Q: The target is molybdopterin converting factor subunit 1, from unclassified Euryarchaeota.

Target sequence: MMQVQVRLFATYREIVGAGQLAWTLRDGTTVGQLVEAVLAKYPRLVGHGNRMLLAVNHEVVRSESVLREGDEVALLPPVSGGAR

Starting nanobody: QVQLVESGGALVQPGGSLRLSCAASGFTVSSSSMRWYRQAPGKEREWVATILSGDGSTAYEDSVKGRFTISRDDARNTVYLQMNSLKPEDTAVYYCAKLVFDRSRYQAYISWGQGTQVTVSS

Backbone model:
Amino acid sequence: MMQVQVRLFATYREIVGAGQLAWTLRDGTTVGQLVEAVLAKYPRLVGHGNRMLLAVNHEVVRSESVLREGDEVALLPPVSGGAR
Amino acid sequence: QVQLVESGGALVQPGGSLRLSCAASGFTVSSSSMRWYRQAPGKEREWVATILSGDGSTAYEDSVKGRFTISRDDARNTVYLQMNSLKPEDTAVYYCAKLVFDRSRYQAYISWGQGTQVTVSS
Repeated sequence: MMQVQVRLFATYREIVGAGQLAWTLRDGTTVGQLVEAVLAKYPRLVGHGNRMLLAVNHEVVRSESVLREGDEVALLPPVSGGAR
Repeated sequence: QVQLVESGGALVQPGGSLRLSCAASGFTVSSSSMRWYRQAPGKEREWVATILSGDGSTAYEDSVKGRFTISRDDARNTVYLQMNSLKPEDTAVYYCAKLVFDRSRYQAYISWGQGTQVTVSS
């Protein structure tokens, strides 16, 4: 078992009522599997046309990326400005 | 393009059973995690059940555990929700949903079906 922190921004924070959630996972869990678990618990995060950017430790990641103990997973609206 | 078409919604009596189908096109259901959601009048859409890609592990919302079963038929590219021991509080529009991971693999979103109405009433 490992623990990660899920950071929620903007509208996602409002829907959940918190900007950060602790999440306990089996070792070897991927980002995509975590996103599925979060969306199952907080169905209001989903909506027509909404996109969710996936980042771990401030860097965008693939859904197949494996999470590690203490990772900070951010779920964000897409970045519109194109900044690095 | 991803399409999800739900069917099988009906009016049923309390204690009855109903099987919902979600016909999928534009992707393979076994390679994606598939979900059912429901939305009762005046309420927010809520998660009901998930079947994961790969080994097909399932998870259920507490109020439906033991009564509902999510499954898939890979040959027909279809996801099912078997609903038993139906109660009036199960009345809702039921939506099939797919979590989509973008080809860039940095974004996720939910693709929804149009929904099918289930009404449980005496």

A: All structures and outcomes here are computed predictions, not measurements.

Q: Numbering each chain sequentially, the first binder edit is Arg103→Asn in CDR3. The start has no reliable pose to show what arginine touches. How does the interaction change?

A: It is predicted to be greatly enhanced, and this variant becomes the incumbent. Asn103 rests against target Arg62 and hydrogen-bonds to Ser63 and Glu64. A short, neutral amide probably suits this loop, supplying hydrogen bonds without putting positive charge beside Arg62.

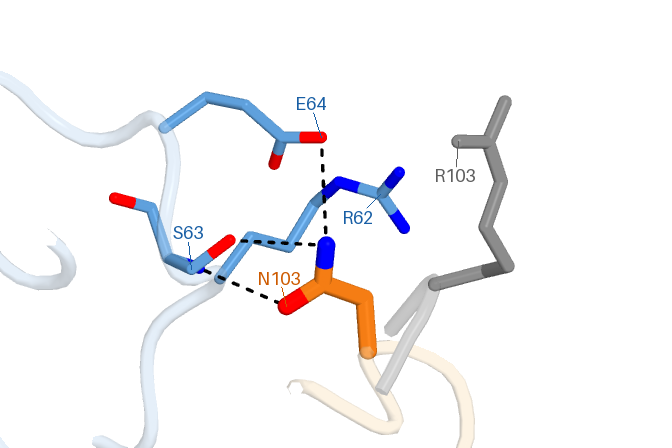
Arg103→Asn, with the old binder overlaid on the new pose: old side chain gray, new orange, and target Arg62, Ser63 and Glu64 blue. Throughout, dashed lines are the polar contacts of just the one model drawn; the text counts only contacts that most of the models share.

Q: Binder Arg35 in CDR1 bonds to target Leu39's backbone, while Phe101 in CDR3 nestles among target Gly32, Val35, Leu54 and Ser63. Do Arg35→Thr and Phe101→Thr leave affinity intact?

A: No, predicted affinity drops sharply. Thr35 only grazes target Ala40, Thr101 finds no lasting partner, and the binder shifts. Threonine may be too short at either position.

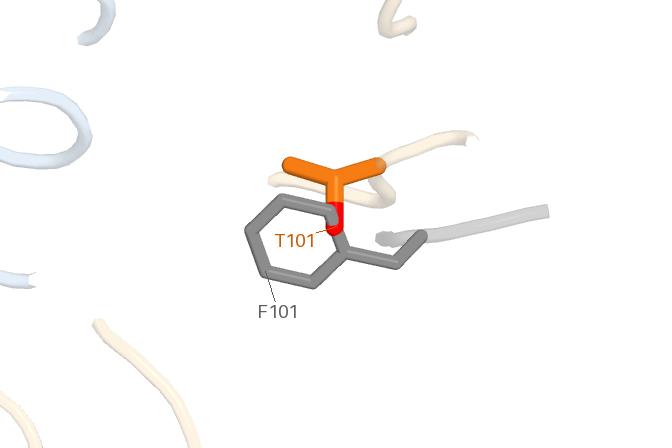
Phe101→Thr, with the old binder overlaid on the new pose and no target residue near enough to draw.

Q: Binder Asn103 holds the target's Arg62–Glu64 loop. Tyr106, also in CDR3, pairs backbones with target Leu54 and lies against Val60, Val61 and Arg62. Is binding worse or better with Asn103→His and Tyr106→Gly?

A: Worse, by prediction. His103 bonds to target Glu64 but not Ser63, and Gly106 keeps only the backbone pairing. Either loss could be responsible.

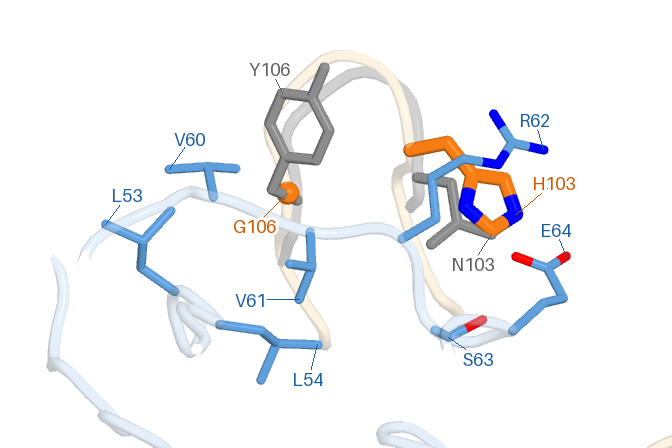
Asn103→His and Tyr106→Gly, with target Leu53, Leu54 and Val60 through Glu64.

Q: Binder Ser33 in CDR1 touches target Glu36, and Phe101 covers the patch around target Val35 and Leu54. How do Ser33→Ala and Phe101→Asn alter the interaction?

A: The modelled interaction is greatly diminished. Ala33 hardly reaches target Glu36, Asn101 retains only target Ser63, and nearby contacts rearrange. Removing the ring from a largely nonpolar patch is a plausible cause, though that edit is not isolated.

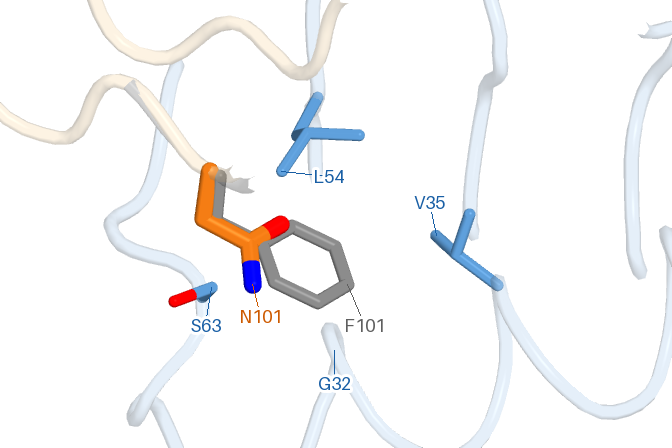
Phe101→Asn, with target Gly32, Val35, Leu54 and Ser63.

Q: In CDR3, Leu99 contacts target Glu36 and Leu39, and Tyr106 spans target Val60 through Arg62. Does affinity survive Leu99→Met with Tyr106→His?

A: No, computed affinity falls steeply. Met99 keeps the same partners, while His106 gains a bond to target Val61's backbone but loses Arg62. Binder Arg35 and Ser53 also lose hydrogen bonds, so the cost may be spread across the interface.

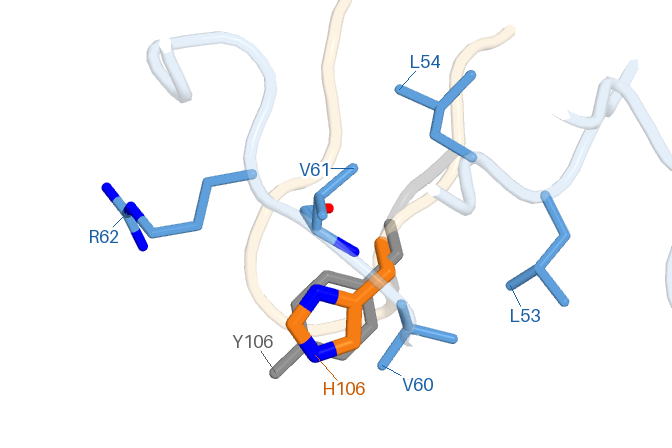
Tyr106→His, with target Leu53, Leu54 and Val60 through Arg62.

Q: Is binding worse or better with Asn103→Val, replacing the amide that bonds to target Ser63 and Glu64?

A: Far worse in the prediction, which no longer places the binder reliably. Valine is similar in size but its side chain cannot hydrogen-bond, suggesting that compactness alone is insufficient here.

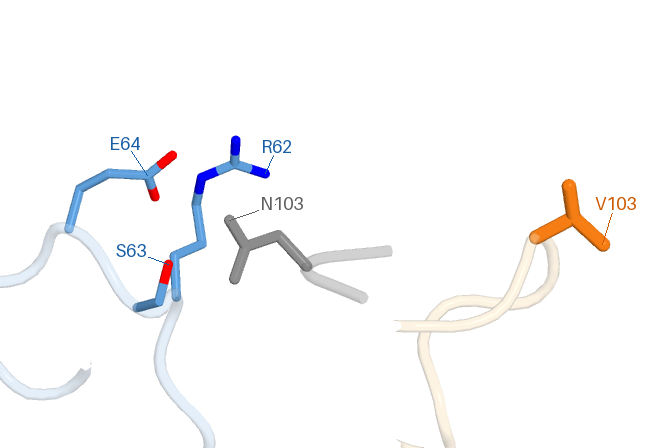
Asn103→Val overlaid on the earlier pose, with target Arg62, Ser63 and Glu64.

Q: Binder Ser33 touches target Glu36, and Ile110 in CDR3 leans on target Val46. What do Ser33→Met and Ile110→Asp do to the interaction?

A: They are predicted to enhance it, and both enter the incumbent. Met33 reaches target Leu39 as well as Glu36, while Asp110 skims target Val46 and Gly47. Binder Arg35 switches from target Leu39's backbone to those of Pro43 and Val46, and framework Tyr37 also bonds to Val46's backbone. Methionine's reach or the rearranged bonds could explain the gain, but neither edit can take sole credit.

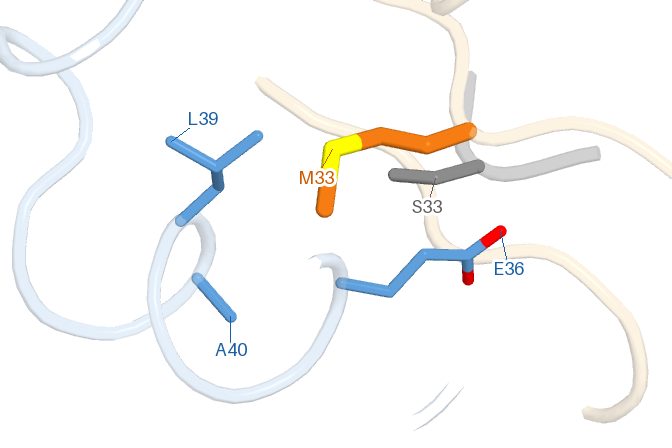
Ser33→Met, with target Glu36, Leu39 and Ala40.

Q: Binder Met33 now lies against target Glu36 and Leu39. Does Met33→Leu leave affinity intact?

A: Yes, predicted affinity is about the same, and the incumbent keeps methionine. Leu33 touches only target Glu36, so reaching Leu39 from here seems dispensable.

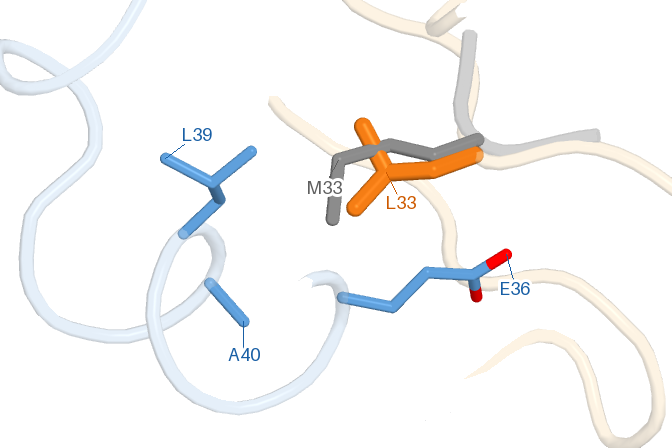
Met33→Leu, with target Glu36, Leu39 and Ala40.

Q: Binder Leu99 now contacts just target Leu39. Is binding worse or better with Leu99→Phe?

A: Neither; modelled binding is essentially unchanged, so leucine stays. The ring touches target Val35, Leu39 and Val46. There is apparently room for a larger hydrophobic group, but no clear reward.

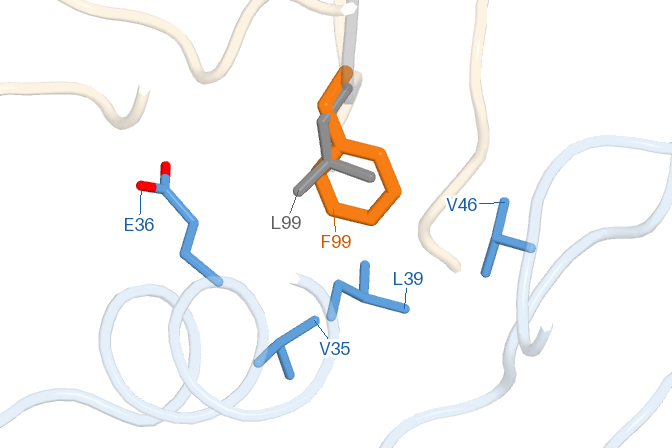
Leu99→Phe, with target Val35, Glu36, Leu39 and Val46.

Q: Gln107 in CDR3 hydrogen-bonds to target Arg51 and lies along Arg51, Met52 and Leu53. How does Gln107→Tyr alter the interaction?

A: It leaves the predicted strength about level, and glutamine stays. Tyr107 touches only target Arg51, which loses its salt bridge to binder Asp102. The contacts do not explain why these losses are tolerated.

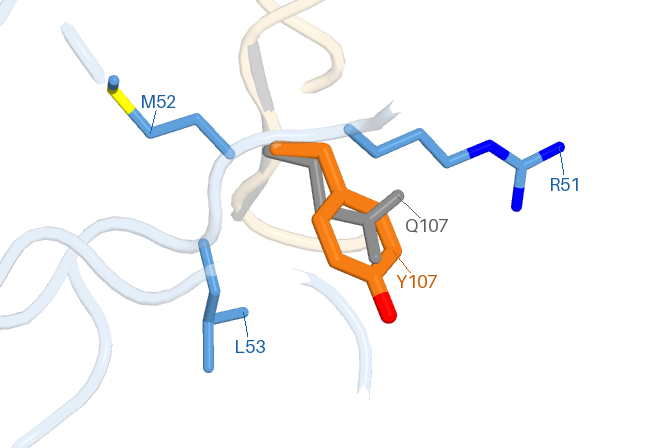
Gln107→Tyr, with target Arg51, Met52 and Leu53.

Q: Tyr109 in CDR3 rests on target Arg51. Is affinity preserved with Tyr109→Gln?

A: No, it is expected to drop. Gln109 still touches target Arg51 and even adds a hydrogen bond. A broad aromatic face may suit that arginine better than a bond for which water competes.

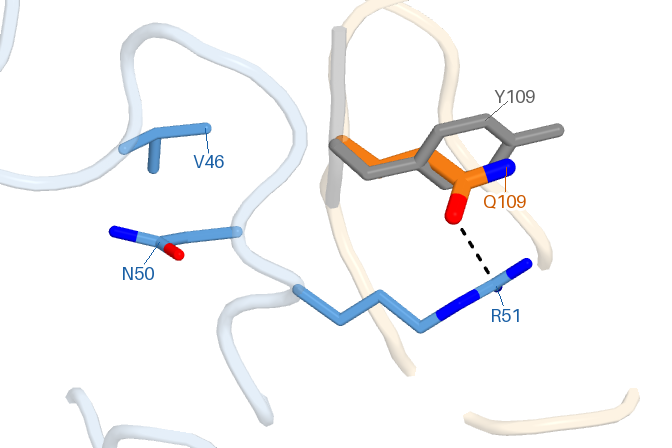
Tyr109→Gln, with target Val46, Asn50 and Arg51.

Q: Leu52 in CDR2 sits against target Ala40. Is binding worse or better with Leu52→Val?

A: Better, by prediction, and this variant becomes the incumbent. Val52 only brushes target Glu36 and Ala40. A smaller side chain might fit more easily beside the helix, but the contacts give no clear explanation.

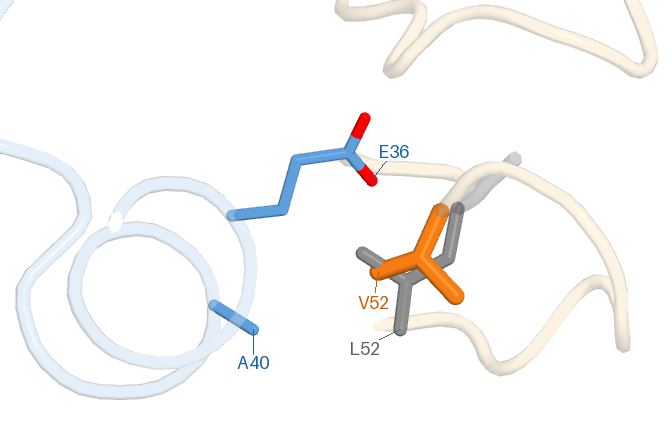
Leu52→Val, with target Glu36 and Ala40.

Q: How does Tyr109→Gly, removing the binder ring that meets target Arg51, affect the interaction?

A: The computed interaction is diminished. Gly109 makes only faint contact with target Val46, Asn50 and Arg51, and that arginine loses its bonds to binder Asp102 and Gln107. As with glutamine, the missing ring seems to matter.

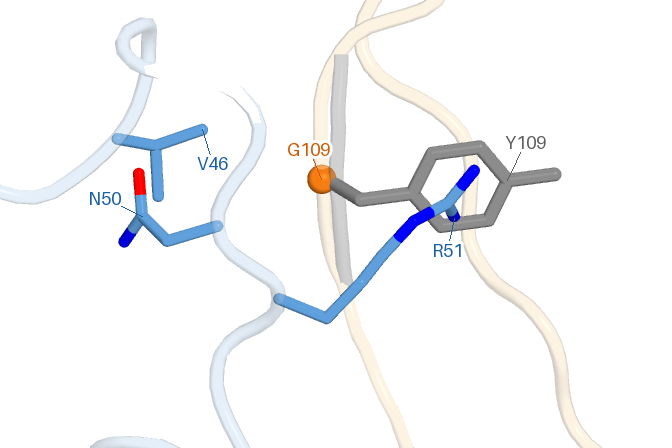
Tyr109→Gly, with target Val46, Asn50 and Arg51.

Q: Binder Asn103 bonds to target Ser63 and Glu64, and Ala108 in CDR3 pairs backbones with target Met52. Do Asn103→Arg and Ala108→Val leave affinity intact?

A: No, predicted affinity drops sharply. Arg103 forms a salt bridge with target Glu64, but loses Ser63 and sits near the like-charged Arg62. Val108 keeps the pairing and adds contact with target Val35 and Leu54, while binder Phe101 loses Leu54. Arginine's poor showing in the start makes it a suspect, though valine may contribute.

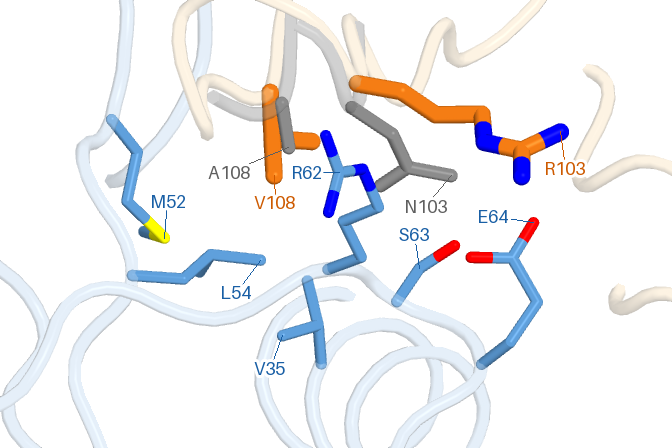
Asn103→Arg and Ala108→Val, with target Val35, Met52, Leu54 and Arg62 through Glu64.

Q: Binder Gln107 and Tyr109 both engage target Arg51. Is binding worse or better with Gln107→Tyr and Tyr109→His?

A: Far worse, as modelled. Tyr107 still touches target Arg51, but His109 has no stable contact, the pose moves, and binder Phe101 leaves target Gly32 and Val35. Since Gln107→Tyr alone is tolerated in an earlier incumbent, histidine or the combination is probably responsible.

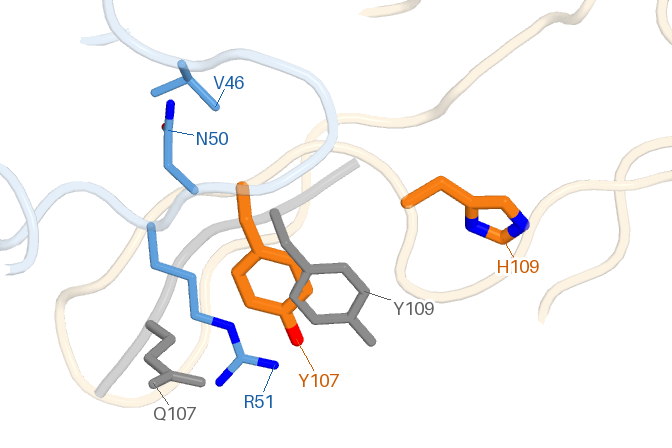
Gln107→Tyr and Tyr109→His, with the old binder overlaid on the new pose beside target Val46, Asn50 and Arg51.

Q: Binder Arg35 bonds to the backbones of target Pro43 and Val46, and Ala108 to that of target Met52. How do Arg35→Val and Ala108→Ser alter the interaction?

A: It is predicted to be greatly diminished, with no dependable pose from which to read contacts. Valine cannot replace arginine's long reach and hydrogen bonds, a likely cost that cannot be separated from serine's effect.

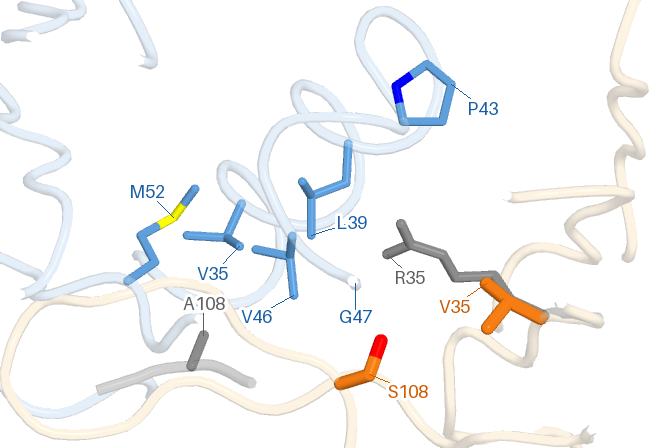
Arg35→Val and Ala108→Ser overlaid on the earlier pose, with target residues including Pro43, Val46 and Met52.

Q: Binder Met33 now covers target Glu36, Leu39 and Ala40, and binder Leu99 also meets Leu39. Does affinity hold with Met33→Asn and Leu99→Asn?

A: No, computed affinity falls. Both asparagines hydrogen-bond to target Glu36, but binder Arg35 loses its bonds to the target backbone and binder Tyr37 changes partners. This stretch of helix seems to prefer nonpolar cover to extra polar bonds.

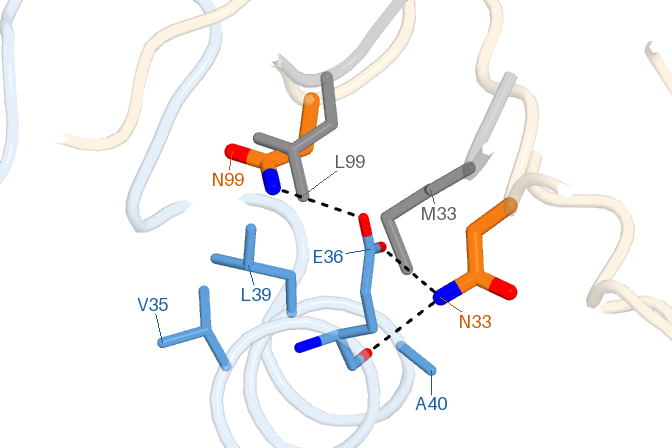
Met33→Asn and Leu99→Asn, with target Val35, Glu36, Leu39 and Ala40.

Q: Binder Tyr106 pairs with target Leu54 and covers Val60 through Arg62. Is binding worse or better with Tyr106→Gln?

A: Worse, in the prediction. Gln106 keeps the pairing and bonds to target Val61's backbone, but its packing shrinks to Val60. Together with the glycine and histidine variants, this suggests that tyrosine's broad ring matters.

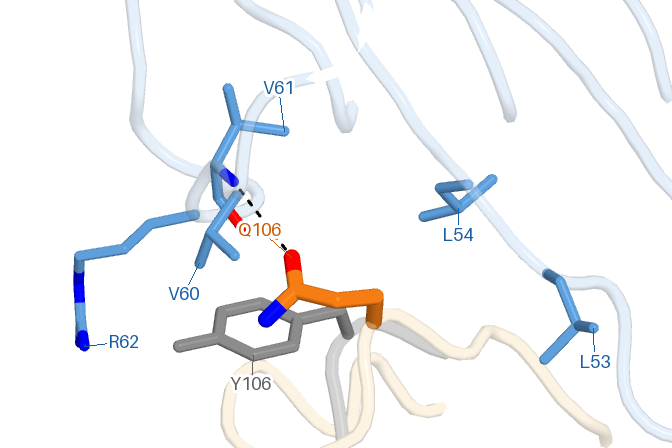
Tyr106→Gln, with target Leu53, Leu54 and Val60 through Arg62.

Q: Which design comes out best overall?

A: The incumbent carrying Ser33→Met, Leu52→Val, Arg103→Asn and Ile110→Asp. It has a confidently modelled interface and is predicted to bind far better than the start.

Its sequence: QVQLVESGGALVQPGGSLRLSCAASGFTVSSSMMRWYRQAPGKEREWVATIVSGDGSTAYEDSVKGRFTISRDDARNTVYLQMNSLKPEDTAVYYCAKLVFDNSRYQAYDSWGQGTQVTVSS

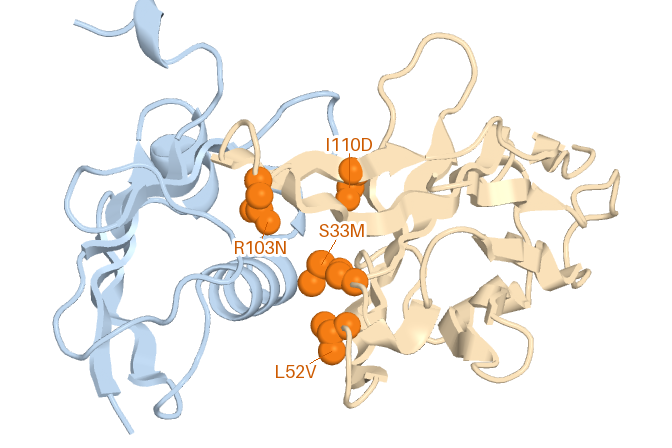
The whole final complex, with the target pale blue, the binder pale orange and side chains differing from the start as orange spheres.

Q: What does this target want from a binder?

A: The predictions favor an interface led by CDR3, with the backbones of binder positions 106 and 108 paired to target Leu54 and Met52. Single edits support a compact hydrogen-bonding asparagine at 103 for target Ser63 and Glu64, tyrosine at 106 over target Val60 through Arg62, and tyrosine at 109 against target Arg51.

Paired edits suggest, less directly, keeping binder Phe101 on its nonpolar patch, Arg35 within reach of the target backbone, and hydrophobic side chains at 33 and 99. Valine is favored over leucine at binder position 52, position 107 tolerates tyrosine, and Asp110's own contribution is unresolved.

The predictions argue against arginine or valine at 103, and against trading the binder's aromatic contacts for smaller polar groups, even when these add a hydrogen bond.